# Side-chain replacements in a minibinder against *Aquifex aeolicus* peroxiredoxin

The starting design was a helical minibinder of 89 residues that rested against peroxiredoxin from *Aquifex aeolicus*, mainly through its third and fourth helices. All structures and binding outcomes described here were computed, and none has been tested by experiment.

Target sequence: MEVVSLPRLGEPAPAFEAQTTFGPVKFPDDFKGQWVVLFSHPADFTPVCTTEFVAFAKNYEEFKKRNVQLIGLSVDSNFSHIAWVMNIKEKFGIEIPFPIIADHNMEVAKKYGMIHPAQSTTFTVRALFVIDDKGILRAMIYYPLTTGRNIREVIRLVDALQTADREGVATPADWVPEPQTWEFTEENTKVIVPPPTTYEDAVKRLQEGYECADWYICKKKV

Starting design: SNPMKAMLRMTDDTLRQLLYRVIRRVAPGQSDDDIEELARVLVKVIRVANGLEGEKNVRFLGEVVAVIFGFDVEQSIKDFARALADVLN

In silico complex, binder last:
């Protein structure tokens, strides 16, 4: 039995070649000189995953300012990724400006310990890896299916790592680069209504008064 | 009748087979594997797309085909809609 192990902080990020929505990549070689945030999601066309991609896209300029390339990943096909990106553009008016790895054979997911069998044998968890401009793994985060990641925290983590490198310092608990780094609105207090599982319920869903971008992604106040 | 409503009532396997035939008609030069995979993807698109706005959703399916295979978008939309109508009849 092959034991799936996590990659280790301070070591080179596991190398791979993969197809993406932007064409094939050789990782980390194609990205040397940039930081990378590599993150997995369970499945295309699901509500929590969609909110995360929209949030990453809305914050893309903040990642660019920090010399960070975003790379998404799931076990869905490249065609699925393309169609999903088109769906997000149609429903949210948001373009996804970063590549998504089609890890259909789970080769990358296994190298990065993204498959947790108690969660799923066929979907990745919500894993996120920060890899520096020398290809070294600097941080890892693992989230369950039901909890969307906080994109502002990902940016803060990059800031902390880059500040530590540049200044030769450590950052304390609750460190932020500026006093008003995180700002939240009423939109951030809404929850995902579980998607319908039948055609009839999907038709009813849109008549139930929720805030919907599509029938499978509706929100409500708690 | 509304083609989206008809498709939403099919099983995933029946819908996938129907979409395979539609894609084959609009993209006859593509490999069997690519058409099969796109058919599987369009099943997902249909399940998450709302059939209540049928004409808009059929256009979107044609756009997906066009982007994936590199066809002219407006021609692909027309060809997809025509092929879909033919296969459903």
């Amino acid at each position: 039995m092959e034991v799936v192990s996590l990659p280790r902080l301070g070591e080179p990020a596991p190398a791979f070649e993969a197809q993406t929505t932007f064409g094939p990549v050789k990782f980390p070689d194609d990205f040397k000189g940039q930081w990378v945030v590599l993150f997995s999601h369970p499945a295309d066309f699901t509500p929590v995953c969609t909110t995360e991609f929209v949030a990453f896209a809305k914050n893309y300029e903040e990642f660019k300012k920090r010399n960070v390339q975003l790379i998404g990943l799931s076990v869905d096909s490249n065609f699925s990724h393309i169609a999903w990106v088109m769906n997000i553009k149609e429903k949210f008016g948001i373009e996804i400006p970063f590549p998504i790895i089609a890890d259909h054979n789970m080769e990358v997911a296994k190298k990065y310990g993204m498959i947790h069998p108690a969660q799923s044998t066929t979907f990745t968890v919500r894993a996120l890896f920060v890899i520096d401009d020398k290809g070294i793994l600097r941080a890892m985060i693992y989230y369950p299916l039901t909890t969307g990641r906080n994109i502002r925290e990902v940016i803060r983590l990059v800031d902390a790592l880059q500040t530590a490198d540049r200044e030769g310092v450590a950052t304390p608990a609750d460190w932020v680069p500026e006093p008003q780094t995180w700002e939240f609105t009423e939109e951030n207090t809404k929850v995902i209504v579980p998607p319908p599982t039948t055609y009839e319920d999907a038709v009813k869903r849109l008549q139930e008064g929720y805030e919907c971008a599509d029938w499978y992604i509706c929100k409500k106040k708690v | 009748s509304n083609p989206m409503k008809a498709m939403l009532r099919m099983t995933d396997d029946t819908l996938r087979q129907l979409l395979y035939r539609v894609i084959r008609r609009v993209a006859p030069g593509q490999s069997d594997d690519d058409i099969e995979e796109l058919a599987r993807v369009l099943v997902k698109v249909i399940r998450v797309a709302n059939g209540l706005e049928g004409e808009k959703n059929v256009r979107f399916l044609g756009e997906v085909v066009a982007v994936i295979f590199g066809f002219d978008v407006e021609q692909s939309i027309k060809d997809f809609a025509r092929a879909l109508a033919d296969v459903l009849n």

Binder residues Asp34, Glu37, Leu38, Val41 and Ile68 gathered around target Phe79, while binder Phe60, Val64 and Val67 covered target Met86. Binder Lys44 formed a salt bridge with target Asp76, and binder Val45 and Val48 met target Phe45. The end of helix 3 also reached target Trp215, and Leu8 in helix 1 lay against target Tyr199. This sequence was the initial working design, the reference for each variant until one surpassed it.

## V41T, G54P and K56R

With V41T, G54P and K56R, predicted binding improved greatly. In helix 4, Arg56 formed a salt bridge with target Glu90, where lysine had made no lasting contact. Thr41 kept valine's contacts with target Phe79 and Ser80, and position 54 remained without a steady partner. The charge pair and a stiffer backbone at Pro54 may both have helped, but their effects were not separated. All three replacements entered the working design.

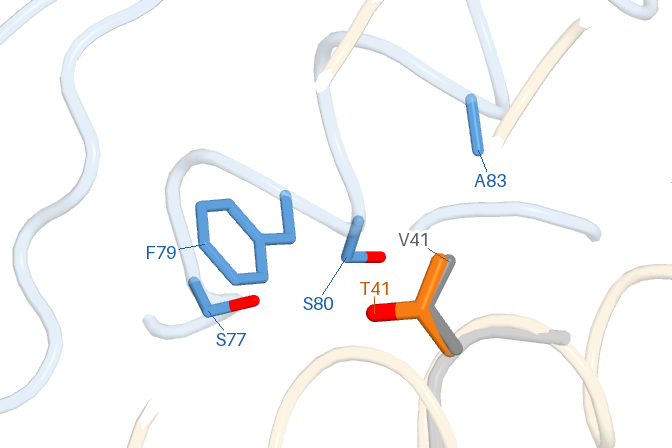
V41T beside target Ser77, Phe79, Ser80 and Ala83, with the old side chain gray, the new one orange and target residues blue. Each close-up shows one of several predicted models, with close polar atoms joined by dashes; the text goes by what most predictions agree on, which may be fewer bonds.

## D34V and V48Q

For D34V with V48Q, the prediction was much worse binding. Binder Asp34 had touched target Phe79, and Val48 had touched target Phe45 and Tyr216, but the variant could not be placed reliably. A polar amide may have been poorly suited to those aromatic rings. Neither replacement was kept.

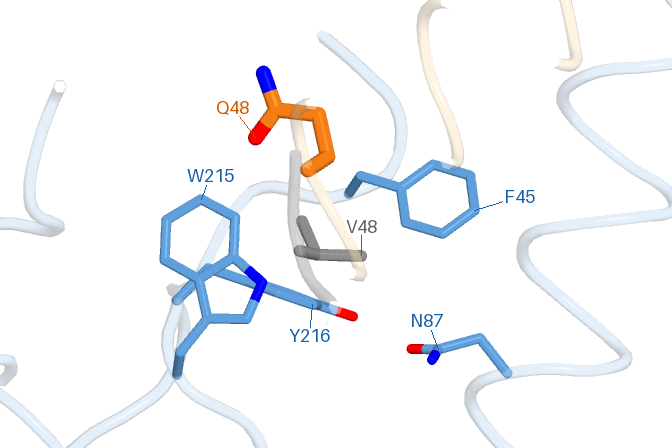
V48Q with target Phe45, Asn87, Trp215 and Tyr216.

## V48K and G51F

In short, V48K with G51F was expected to leave binding about the same. Lys48 preserved the contacts with target Phe45 and Tyr216, plausibly through its hydrocarbon stem. In the following loop, Gly51 had only grazed target Trp215, whereas Phe51 lay against target Tyr199, Val203 and Trp215. Losses elsewhere, including binder Leu8's contact with target Tyr199, may have offset the gains. The working design was unchanged.

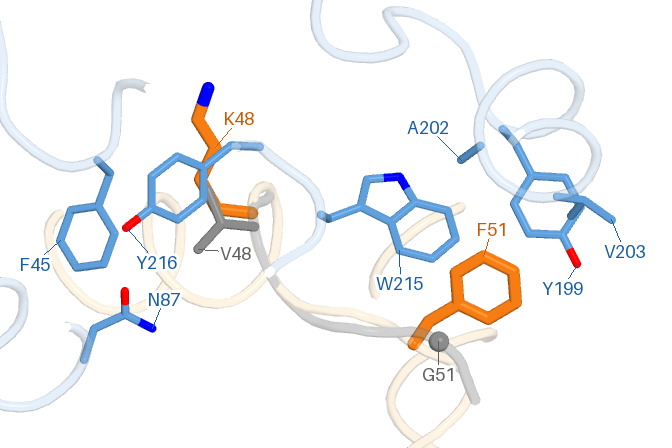
V48K and G51F among target Phe45, Tyr199, Val203, Trp215 and Tyr216.

## V45F, N50I and F60Y

When V45F, N50I and F60Y were introduced into the working design, predicted binding declined sharply. Binder Val45 had met target Phe45, Asn50 had met target Trp215, and Phe60 had covered target Met86, Asn87 and Glu90. Added bulk may have spoiled the fit, but without a dependable model of the complex the cause remained open. The variant was discarded.

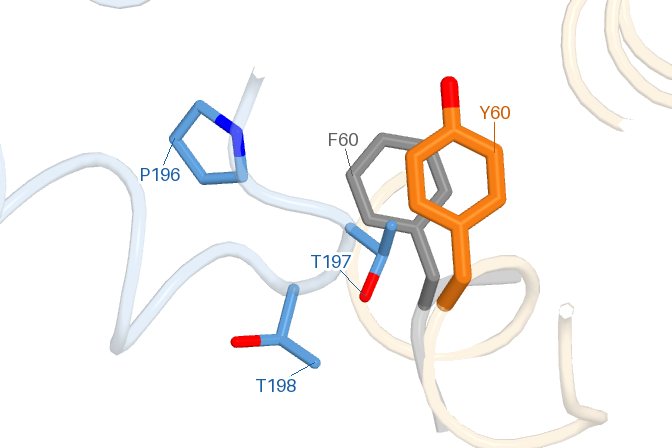
F60Y near target Pro196, Thr197 and Thr198, with the old binder laid onto the new pose.

## L8Y, N50I and F69Y

When L8Y, N50I and F69Y were introduced, the modeled complex was much weaker. Tyr8 reached beyond target Tyr199 to Thr198 and Trp215. Binder residue 50 moved from target Trp215 to Asn87, Glu90, Lys91 and Asp214, while binder Phe60 lost target Glu90 and residue 69 nearly lost target Phe79. The new contacts thus seem to have come at the expense of the existing fit. None of the replacements was retained.

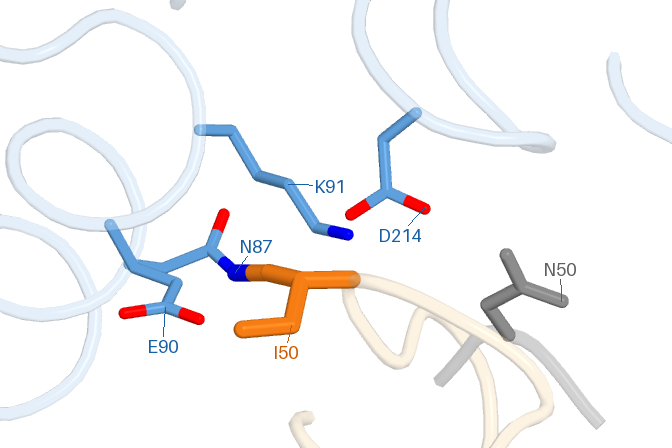
N50I near target Asn87, Glu90, Lys91 and Asp214, with the old binder superimposed on the new pose.

## T41Y and K44N

For T41Y with K44N, the computed verdict was strongly unfavorable, and no trustworthy binding arrangement emerged. Tyrosine may have been too large for threonine's place beside target Phe79 and Ser80. Asparagine, short and neutral, could not reproduce the salt bridge from Lys44 to target Asp76. Either change could have been responsible, and both were dropped.

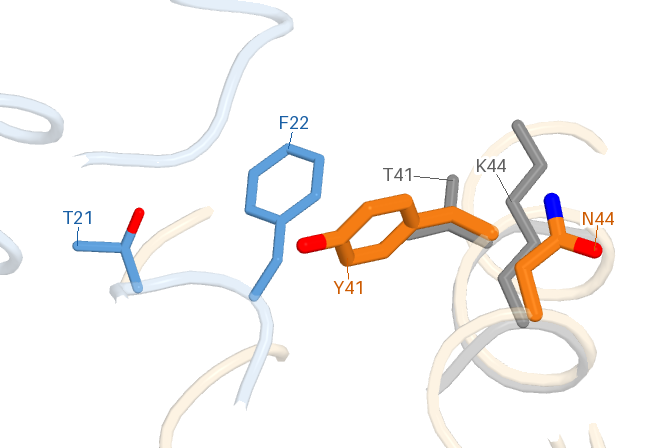
T41Y and K44N near target Thr21 and Phe22, with the old binder laid onto the new pose.

## K5A and N57E

With K5A and N57E, predicted binding improved markedly. Lys5 had only brushed target Tyr199; now binder Ala5 and Arg9 both rested against it. The smaller side chain may have let helix 1 settle onto the ring. Asn57 had made faint contact with target Lys91, and Glu57 had no persistent partner, so the contacts did not reveal its contribution. Both replacements were carried forward.

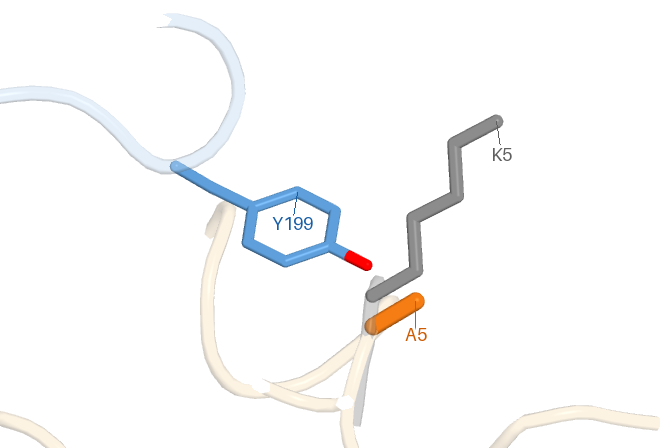
K5A beside target Tyr199.

## K44A, V48L and N50H

For K44A, V48L and N50H, the predicted call was far worse. The binder's position became uncertain. Alanine removed the amino group that had bonded to target Asp76 and Ser80. The other changes altered Val48, beside target Phe45 and Tyr216, and Asn50, which had hydrogen-bonded to target Asp214. Losing Lys44 was again a plausible cause, though not an isolated one. The working design stood.

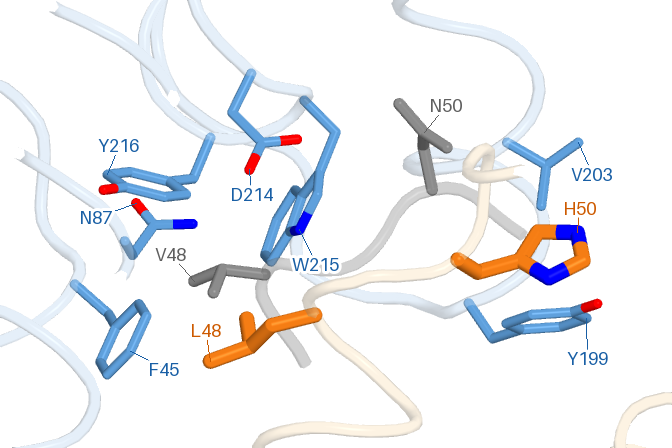
V48L and N50H with target Phe45, Asp214, Trp215 and Tyr216.

## T41V and G51P

In brief, T41V with G51P was predicted to make little difference. Val41 still touched target Phe79 and Ser80 but lacked threonine's hydrogen bond to the Ser80 backbone. Pro51 met target Tyr199, Ala202, Val203, Leu206 and Trp215, where glycine had scarcely reached Tyr199. Gains and losses may have balanced, and the variant was not adopted.

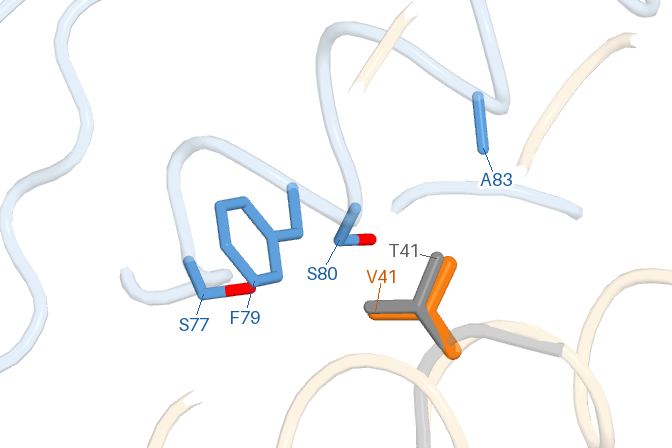
T41V beside target Ser77, Phe79, Ser80 and Ala83.

## L8M and T41H

When L8M and T41H were made in the working design, predicted binding fell steeply. Binder Leu8 had contacted target Tyr199, and Thr41 had fitted against target Phe79 and Ser80, but the variant had no well-defined placement. As with tyrosine, a ring at position 41 may have crowded the interface. Both replacements were rejected.

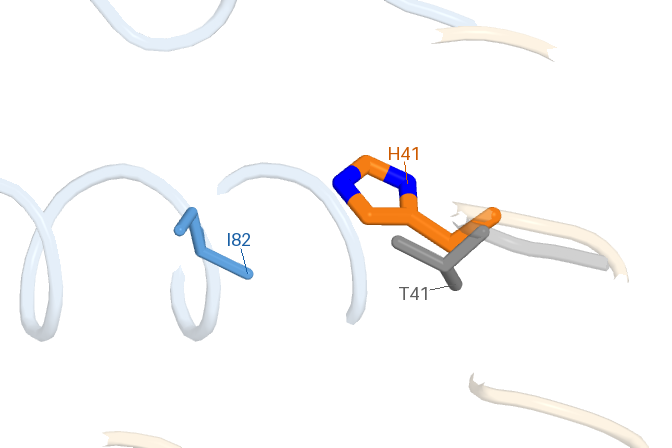
T41H near target Ile82, with the old binder superimposed on the new pose.

## G51P and F71L

When G51P and F71L were introduced, the modeled complex was slightly tighter. Proline again exchanged glycine's glancing contact for packing against target Tyr199, Val203 and Trp215, this time with binder Thr41 retained. Binder Glu57 also gained a salt bridge to target Lys91. Position 71 had no steady target partner before or after, making proline the likelier contributor, although an indirect effect of Leu71 remained possible. Both joined the working design.

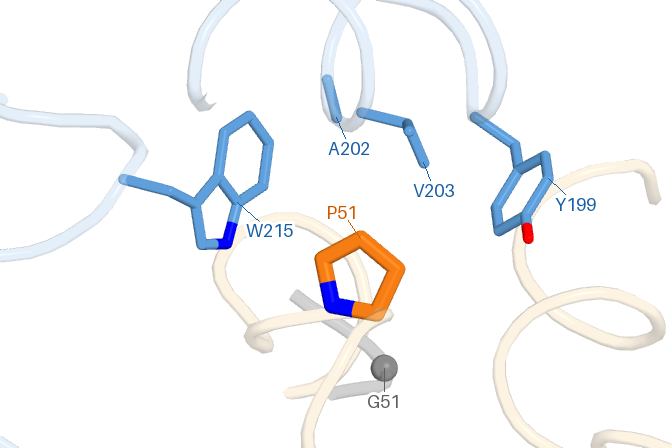
G51P with target Tyr199, Ala202, Val203 and Trp215.

## D34I and V64F

For D34I with V64F, the predicted verdict was highly unfavorable. Ile34 maintained contact with target Phe79, and Phe64 added target Ile82 to valine's partners, Ala83 and Met86. However, binder Thr41 lost its hydrogen bond and packing with target Ser80, and Glu37 lost packing with target Ser77. The larger ring may have levered helix 3 away. Neither change was kept.

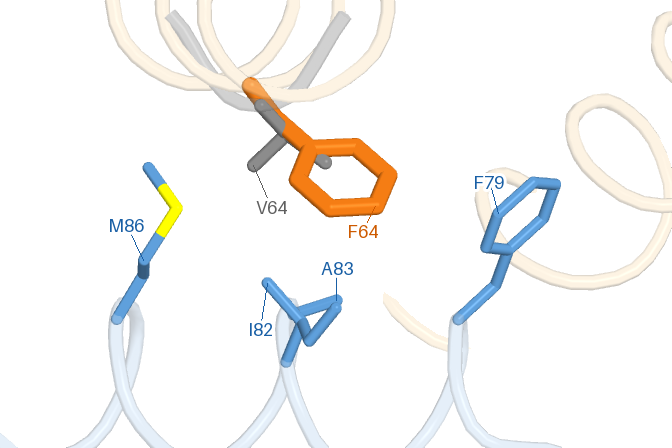
V64F among target Phe79, Ile82, Ala83 and Met86.

## L8M and E37S

With L8M and E37S, predicted binding held about steady. Met8 kept target Tyr199 and also reached Tyr216. Ser37 still touched target Phe79 but gave up glutamate's hydrogen bond to target Ser77. The tolerance of methionine here pointed to histidine as the likelier problem in the earlier L8M and T41H variant. The working design was unchanged.

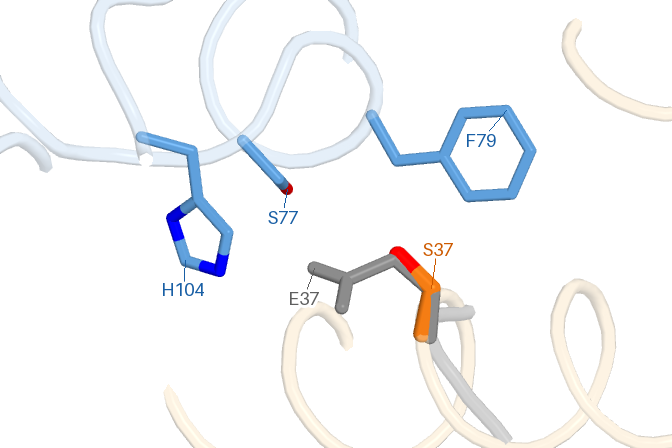
E37S beside target Ser77, Phe79 and His104.

## A49V, F60W and I68M

For A49V, F60W and I68M, the computed call was much worse, and the complex could not be modeled with confidence. Binder Ala49 had made a backbone hydrogen bond to target Trp215, Phe60 had lain over target Met86, and Ile68 had met target Phe79 and Ile82. Larger or differently shaped side chains may have disrupted these fits despite remaining hydrophobic. The variant was set aside.

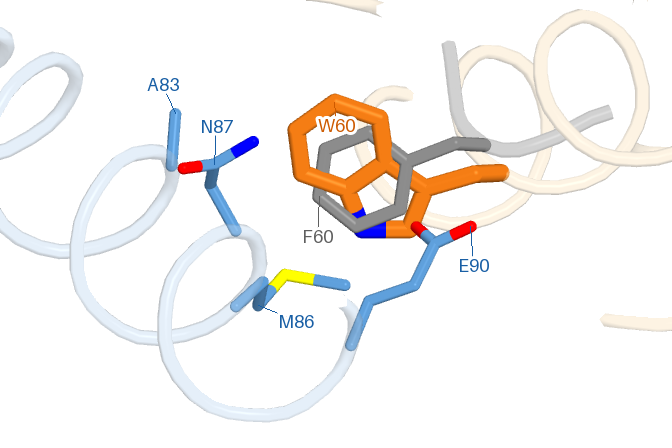
F60W with target Ala83, Met86, Asn87 and Glu90.

## D34V and F69I

In short, D34V with F69I was expected to leave binding essentially unchanged. Val34 preserved aspartate's contact with target Phe79, whereas Ile69 lost phenylalanine's. The bonds from binder Thr41 to target Ser80 and from binder Arg56 to target Glu90 also disappeared, suggesting that neither was indispensable. Tolerance of Val34 cast suspicion on its earlier companion, V48Q, although the working design had since changed. These replacements were not carried forward.

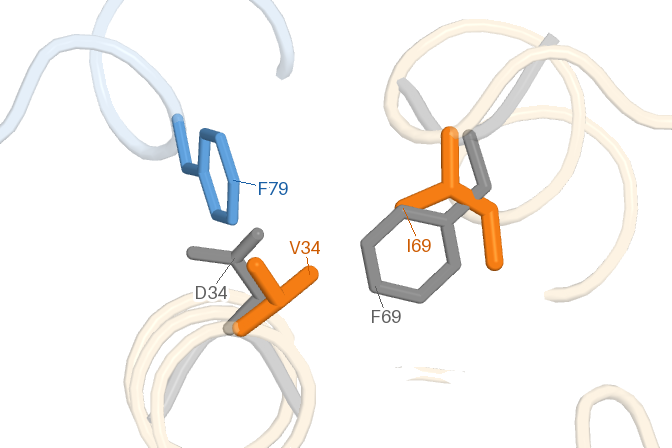
D34V and F69I beside target Phe79.

## The design with K5A, V41T, G51P, G54P, K56R, N57E and F71L

The best design overall had a confidently modeled interface and was predicted to bind far better than the start.

Final design: SNPMAAMLRMTDDTLRQLLYRVIRRVAPGQSDDDIEELARTLVKVIRVANPLEPEREVRFLGEVVAVIFGLDVEQSIKDFARALADVLN

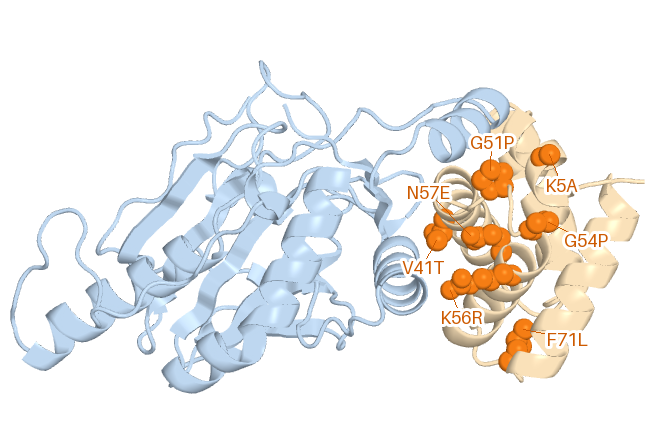
The whole final complex, with the target pale blue, the binder pale orange and side chains that differ from the start as orange spheres.

The predictions favored a closely fitted core over target Phe79 and Met86, built from binder Leu38, Phe60, Val64, Val67 and Ile68, with a small threonine or valine at position 41. They also favored a long, positive Lys44 facing target Asp76 and compact valines at 45 and 48 against target Phe45. Around the target's Tyr199 and Trp215 patch, the preferred binder had a small Ala5 and a nonpolar Pro51, while its Arg56 and Glu57 complemented target Glu90 and Lys91.

The predictions argued against rings at binder position 41, loss of Lys44, replacement of Asn50, and extra bulk at 45, 60 or 64, although each was tested only alongside other changes. Additional contacts appeared useful only when the central fit was preserved.